# An antibody Fv against UPF0346 protein SAMN02745116_01507

The target is UPF0346 protein SAMN02745116_01507, from Bacilli.

Target sequence: MGRSFYHYLMSERNPKGHTTASVLANLVDKDISFPKHSEEYEEVSSYLELEGYLPSMSLFDEVWAEYLEKNK

Starting binder: VH: EVQLVQSGAEVKKPGASVKVSCKASGYDFTFDYIHWVRQAPGQGLEWIGYILPILDAATYRRKFQGRVTMTADTSTSTVYMELSSLRSEDTAVYYCARRKSGYTHFDYWGQGTLVTVSS VL: DVQVTQSPSSLSASVGDRVTITCRSSQSIYYSDRKRDRSWYLHKPGKAPQLLIYEASNRASGVPDRFSGSGSGTDFTLTISSLQPEDFATYYCQQRRRTTRTFGQGTKVEIK

Predicted structure:
């Protein structure tokens, strides 16, 4: 009902930002294979876990919770 | 020019802790990764873990979980690896290595820090 | 974690020889076809390790053309087409799985 997770991340992108969302946005912005249209937790979480962008998936779960809250 | 400069050699007793530093220069260290790798005498390379400095967040190989802590100080462009409860088998040269974001390999390495654990 | 078996563990060779070193991953099919997860490093005593090959087949900056990497499935190889005096060293492959890395046990290339 809102935007994809990718589009949410791009709205949180900040080259000087230190939030988990802005950091993940900067990492994902470099990845042309990222599932940019997905709104599905399982698709995005499986991709990020396979690629190992973050030291732990609990960091991703933080960002996903923010996405759901702001996408209400 | 990218450089990783590590702290000097250390001699420790069993049961002590050691903290090795790795100072980065020549790039924006906060958005790239720092890995730690060691080599014990006569042994191969062994991966320990990595830190993402911007988040001060780390992951470790299971064998080191509970004994290793990695931290970052972004104001000095330095990461630290602390290994506790040292044993003689922890005697090794410890390397830091950079992994640029978007990549999976280590492109620049520190010069190494010899840690000797002996009574 | 992924196990990586590197062979041979050592070899003796002469300048000009062709050398092939192989790594085999115990990894599932998701990782066996992922070239981006594979790299090769050179290590000489008293020096830091040095990247040779990344993403299975790409030479790192400054690495001579005699070094090449290849591989598919669970196997990946490093080839030195004509061994030079400076190539006597220990070589390590690396396999990534998610956040973790596993090095092969190393191949020491010695002068015959």
């Amino acid at each position: 009902m809102g935007r994809s997770f990718y589009h949410y991340l791009m709205s949180e992108r900040n080259p000087k930002g230190h939030t988990t969302a802005s950091v993940l946005a900067n990492l994902v912005d470099k990845d042309i294979s990222f599932p940019k249209h997905s709104e599905e937790y399982e698709e995005v979480s499986s991709y990020l876990e396979l690629e190992g962008y973050l030291p732990s998936m609990s960091l991703f779960d933080e960002v996903w919770a923010e996405y759901l809250e702001k996408n209400k | 020019e990218v450089q990783l400069v590590q702290s000097g050699a250390e001699v420790k007793k069993p049961g002590a802790s050691v903290k090795v530093s790795c100072k980065a220069s020549g790039y924006d260290f906060t958005f790239d990764y720092i890995h730690w790798v060691r080599q014990a005498p006569g042994q191969g390379l062994e991966w320990i873990g990595y830190i993402l400095p911007i988040l001060d967040a780390a992951t470790y190989r299971r064998k080191f979980q509970g004994r290793v802590t990695m931290t970052a100080d972004t104001s000095t462009s330095t990461v630290y690896m602390e290994l506790s409860s040292l044993r003689s088998e922890d005697t090794a040269v410890y390397y830091c290595a950079r992994r640029k974001s978007g990549y999976t390999h280590f492109d620049y390495w520190g010069q190494g820090t010899l840690v000797t654990v002996s009574s | 974690d992924v196990q990586v078996t590197q062979s041979p563990s050592s070899l003796s060779a002469s300048v000009g020889d062709r050398v092939t070193i192989t790594c085999r991953s115990s990894q599932s099919i998701y990782y066996s076809d992922r070239k981006r997860d594979r790299s090769w490093y050179l290590h000489k005593p008293g020096k830091a390790p040095q990247l040779l090959i990344y993403e299975a087949s790409n030479r790192a900056s400054g690495v001579p053309d005699r070094f090449s990497g290849s591989g598919s499935g669970t196997d990946f190889t490093l080839t030195i087409s004509s061994l030079q005096p400076e190539d006597f060293a220990t070589y390590y492959c690396q396999q990534r799985r998610r956040t973790t890395r596993t090095f092969g046990q190393g191949t020491k290339v010695e002068i015959k």

The structures and binding effects described here are all computed predictions, not measurements.

## The heavy-chain loops

Problem: Suppose VH p.Tyr33Phe, in CDR-H1, were present (each chain is numbered sequentially). Would this Fv become a poorer binder of the target?

Solution: No, it is predicted to be a better one, and the mutation is carried forward. Tyrosine hydrogen-bonds to the backbone of target Tyr53, whereas phenylalanine rests against target Leu27 and Tyr53. VH Leu55 also reaches target Leu59. Nonpolar packing seems worth more here than the hydroxyl's bond.

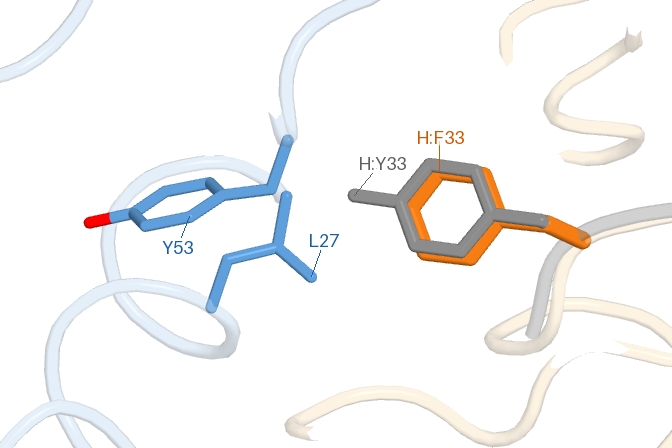
VH p.Tyr33Phe, with the old side chain gray, the new one orange, and target Leu27 and Tyr53 blue. Throughout, dashed lines are the polar contacts of just the one model drawn; the description keeps to bonds found in a majority of the models.

Problem: After VH p.Ser101Gly, in CDR-H3, is the Fv predicted to bind more or less avidly?

Solution: Less avidly, the prediction says, so serine stays. It lies against target Lys30, while glycine only grazes Lys30 and Leu27. VH Tyr50 loses its bond to target Gly52, and VH Leu55 leaves target Leu59, perhaps because a more flexible loop unsettles the fit.

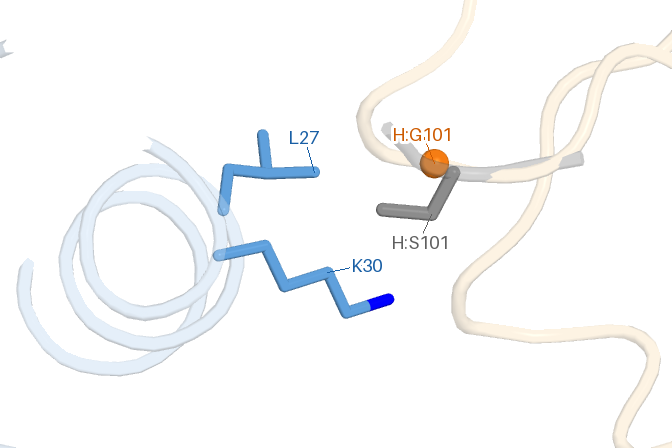
VH p.Ser101Gly beside target Leu27 and Lys30.

Problem: Would VH p.Tyr50Gly, in CDR-H2, be considered an affinity-maturing change?

Solution: No, it severely erodes predicted affinity and is dropped. Tyrosine hydrogen-bonds to the backbone of target Gly52 and leans on Pro55, a common pairing of aromatic ring and proline. Glycine does neither. VH Leu55 and Thr59 also lose target Thr20 and Pro55, respectively.

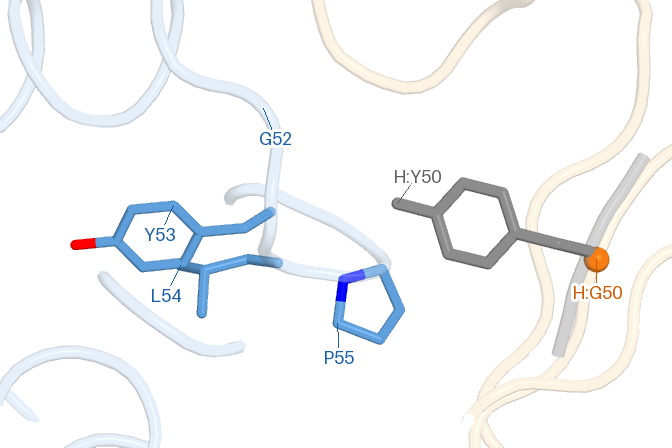
VH p.Tyr50Gly with target Gly52 through Pro55.

## CDR-L3 and CDR-H2

Problem: Would the VL p.Thr99Phe variant, in CDR-L3, be predicted to bind less well than the best design so far?

Solution: Yes, much weaker binding is predicted, and threonine stays. Both residues touch target Gly52, and phenylalanine adds Leu54. VH Thr59 gains a bond to the backbone of target Pro55, and VL Tyr31 meets target Leu50. These gains do not explain the result, though the ring may be too bulky here.

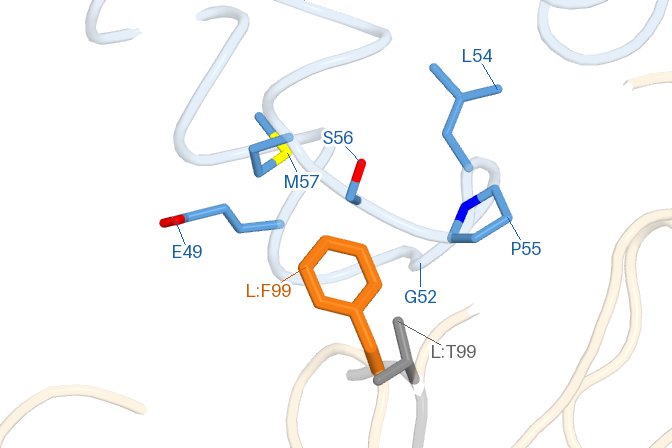
VL p.Thr99Phe near target Gly52, Leu54 and Pro55.

Problem: Suppose VH p.Leu55Ile were present in CDR-H2. Would the Fv become a poorer binder?

Solution: Yes, a poorer one by prediction, so leucine remains. It covers target Thr20, Val23 and Leu59, whereas isoleucine misses Thr20. Branching nearer the backbone probably fits this helical patch less well, despite new contacts from VL Tyr31 and Arg96 to target Leu50.

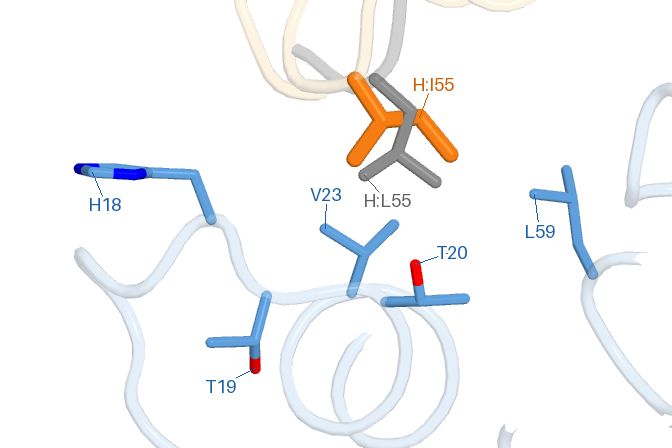
VH p.Leu55Ile with target Thr20, Val23 and Leu59.

Problem: After VH p.Thr59Trp, in CDR-H2, is the target bound more or less avidly?

Solution: Far less avidly, as modelled, and the variant is set aside. Tryptophan touches target Pro55, as threonine does, but VH Leu55 loses target Thr20 and Leu59. The large ring may shift the binder, at a cost that new contacts elsewhere with target Leu50 and Leu54 do not repay.

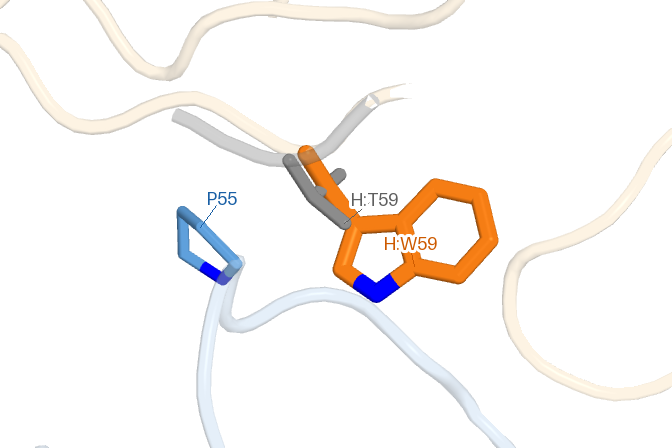
VH p.Thr59Trp beside target Pro55.

Problem: Would VH p.Leu52Ser, in CDR-H2, count as affinity maturation?

Solution: No, computed affinity falls steeply, so leucine is retained. It sits against target Pro55, while serine finds no lasting partner. VH Tyr50, Leu55 and Thr59 each lose a contact too, although others form with target Gly17, Leu50 and Glu51. The leucine plausibly helps seat its whole loop.

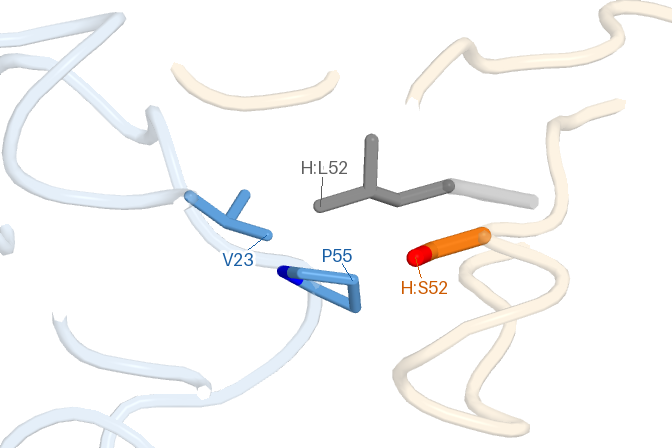
VH p.Leu52Ser with target Val23 and Pro55.

Problem: Is the VH p.Tyr50His variant expected to bind less well than the best design so far?

Solution: Yes, far weaker binding is expected, and tyrosine stays. Histidine hydrogen-bonds to the backbone of target Pro55 but gives up both the packing on that proline and the Gly52 bond. Among the surrounding shifts, VH Phe33 loses target Leu27 and VH Leu55 loses target Leu59. Together with the glycine variant, this suggests that the site needs tyrosine's reach and broad ring.

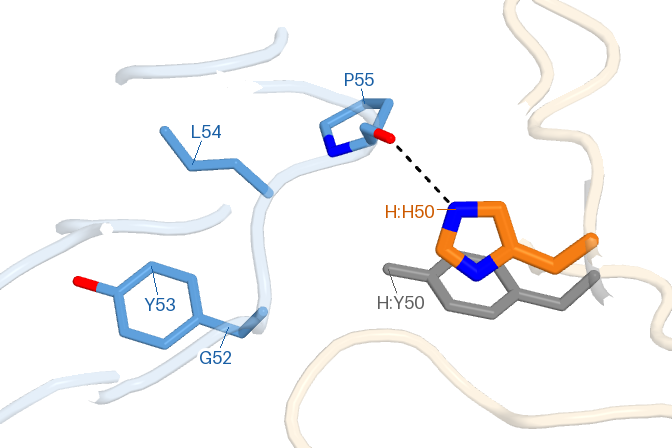
VH p.Tyr50His with target Gly52 through Pro55.

Problem: Suppose CDR-H2 carried VH p.Ile54Val. Would that make a poorer binder?

Solution: No, a better one is predicted, and it becomes the best design so far. Valine keeps isoleucine's contacts with target His18 and Val23, while VH Phe31 gains target Lys16. The smaller side chain may let the neighbouring loop settle, though its own contacts reveal no advantage.

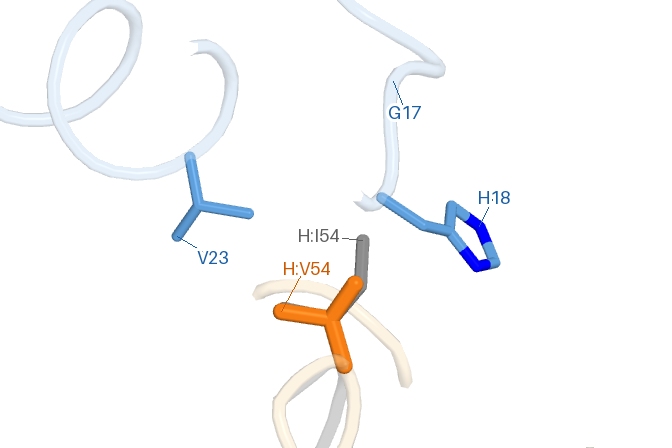
VH p.Ile54Val beside target Gly17, His18 and Val23.

## CDR-H3 and its heavy-chain neighbours

Problem: After VH p.Gly102Ile, in CDR-H3, is the Fv expected to bind more or less avidly?

Solution: More avidly, by prediction, and the mutation is kept. Glycine scarcely reaches target Lys30, whereas isoleucine nestles against Leu27, Lys30, Asp31 and Tyr53. VH Tyr50, VH Arg99 and VL Arg96 gain hydrogen bonds to the target backbone, while VH Ser101 loses its bond to target Lys30. A nonpolar side chain apparently fills space that glycine leaves empty.

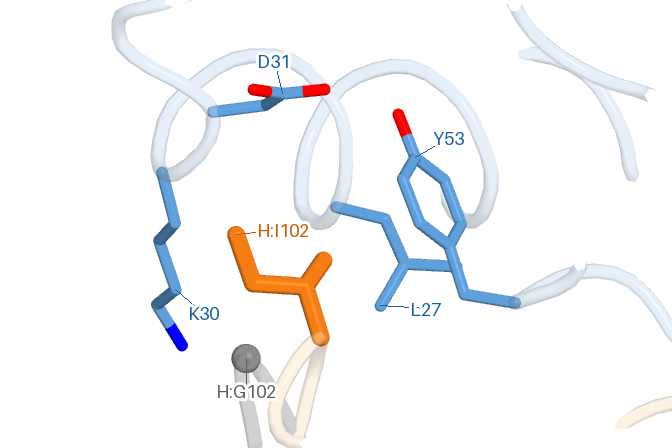
VH p.Gly102Ile among target Leu27, Lys30, Asp31 and Tyr53.

Problem: Is VH p.Ala57Trp, in CDR-H2, an affinity-maturing change?

Solution: No, it erodes modelled affinity, so alanine stays. Alanine touches only target Pro55, and tryptophan adds Thr20, Val23, Leu54 and Leu59. However, VH Tyr50 loses its hold on target Leu54 and Pro55, and target His18 exchanges VH Phe31 for VH Leu55. The new ring seems to compete with the tyrosine.

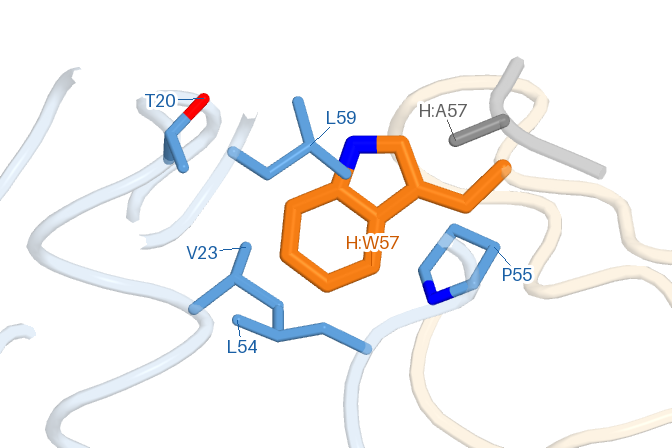
VH p.Ala57Trp with target Thr20, Val23, Leu54, Pro55 and Leu59.

Problem: Would weaker binding be expected from VH p.Phe31Ser, in CDR-H1, than from the best design so far?

Solution: No, comparable binding is predicted, and the mutation is not adopted. Phenylalanine lies against target Lys16 and His18, while serine merely brushes Leu27. VH Ala57 also parts from target Pro55. These contacts appear to contribute little.

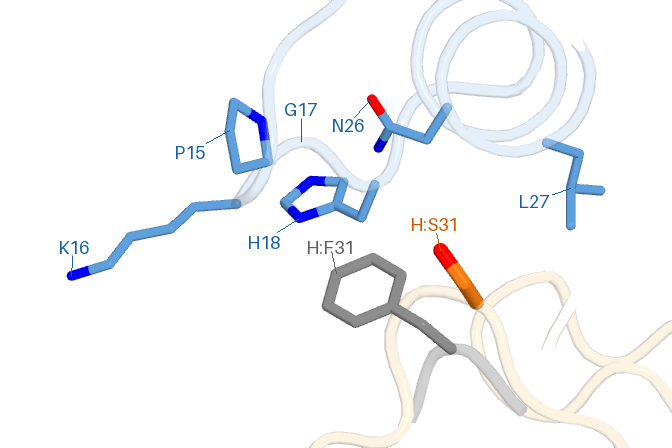
VH p.Phe31Ser near target Lys16, His18 and Leu27.

Problem: Suppose VH p.Ile102Val were present. Would the Fv become a poorer binder?

Solution: No, it is predicted to be about as good, and isoleucine stays. Valine likewise meets target Leu27, Lys30, Asp31 and Tyr53, and VH Tyr50 and Arg99 add contacts with target Tyr53. Either branched side chain seems sufficient to fill this space.

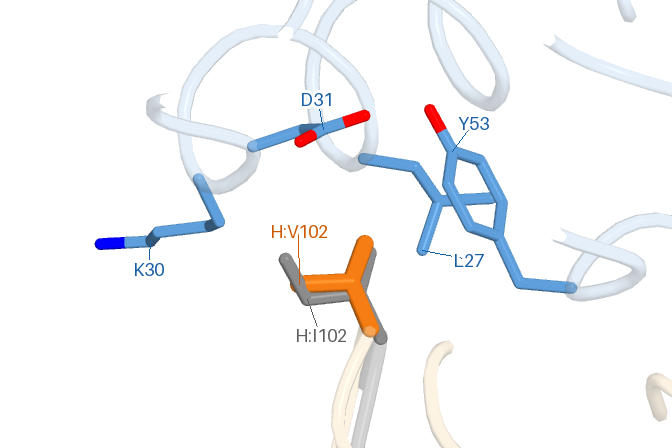
VH p.Ile102Val among target Leu27, Lys30, Asp31 and Tyr53.

## CDR-L1 and CDR-H3

Problem: After VL p.Tyr30Ile, in CDR-L1, is modelled binding more or less avid?

Solution: Apparently neither; predicted binding looks unchanged, and tyrosine remains. It only skims target Leu50, and isoleucine makes no persistent contact, so there is probably little to lose.

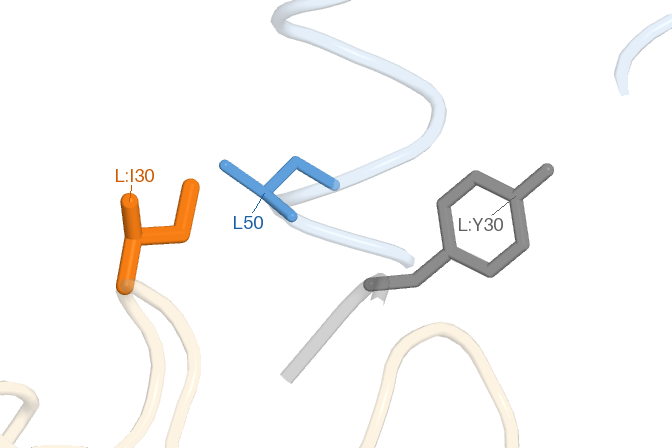
VL p.Tyr30Ile near target Leu50, with the old binder laid onto the new pose.

Problem: Would VH p.Ser101Glu, in CDR-H3, mature affinity?

Solution: No, computed affinity stays flat, and serine is retained. With VH Ile102 next door, serine now has only glancing contact with target Leu27 and Lys30. Glutamate rests against Lys30 but forms no salt bridge, which may be why the opposite charge brings no benefit.

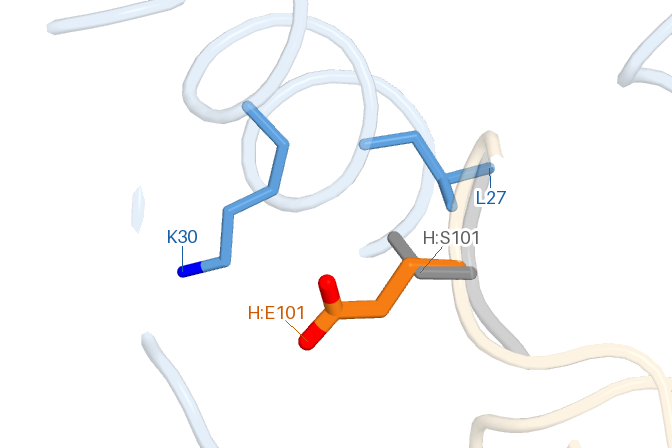
VH p.Ser101Glu beside target Leu27 and Lys30.

## The whole interface

The best design overall carries VH p.Tyr33Phe + p.Ile54Val + p.Gly102Ile, with VL unchanged. It is predicted to bind far better than the start, and its interface is modelled with confidence.

Final binder: VH: EVQLVQSGAEVKKPGASVKVSCKASGYDFTFDFIHWVRQAPGQGLEWIGYILPVLDAATYRRKFQGRVTMTADTSTSTVYMELSSLRSEDTAVYYCARRKSIYTHFDYWGQGTLVTVSS VL: DVQVTQSPSSLSASVGDRVTITCRSSQSIYYSDRKRDRSWYLHKPGKAPQLLIYEASNRASGVPDRFSGSGSGTDFTLTISSLQPEDFATYYCQQRRRTTRTFGQGTKVEIK

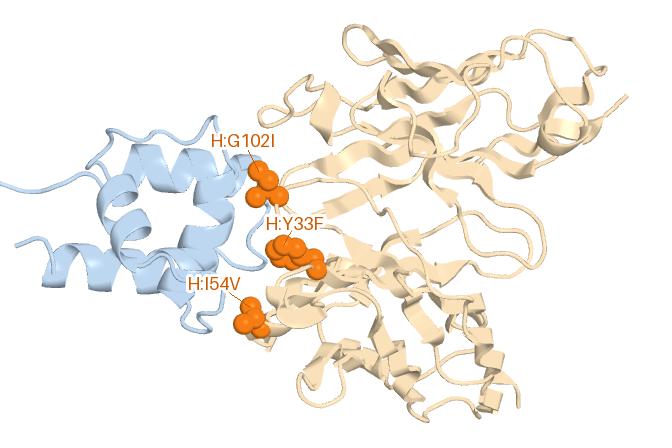
The final complex, with the target pale blue, the binder pale orange, and side chains that differ from the start as orange spheres.

The predictions favor well-fitted nonpolar side chains against the target's Val23, Leu27 and their surroundings: phenylalanine at VH 33, valine at VH 54, leucine at VH 55, and isoleucine or valine at VH 102. Along the target loop from Gly52 to Pro55, they favor keeping VH Tyr50, with its ring and its bonds to the backbone, and VH Leu52, although that leucine shows no steady contact in the final model.

On the light chain, VL Arg34, Arg36 and Arg96 engage target Glu51, and VL Arg98 pairs with target Glu49. Positive charge looks well suited there, but no variant tests it.

The predictions tolerate the substitutions tried at VH 31 and VL 30, as well as glutamate at VH 101. They argue against glycine at VH 101, smaller residues at VH 50 or 52, and bulky aromatics at VH 57, VH 59 or VL 99, even where the larger ring touches more of the target.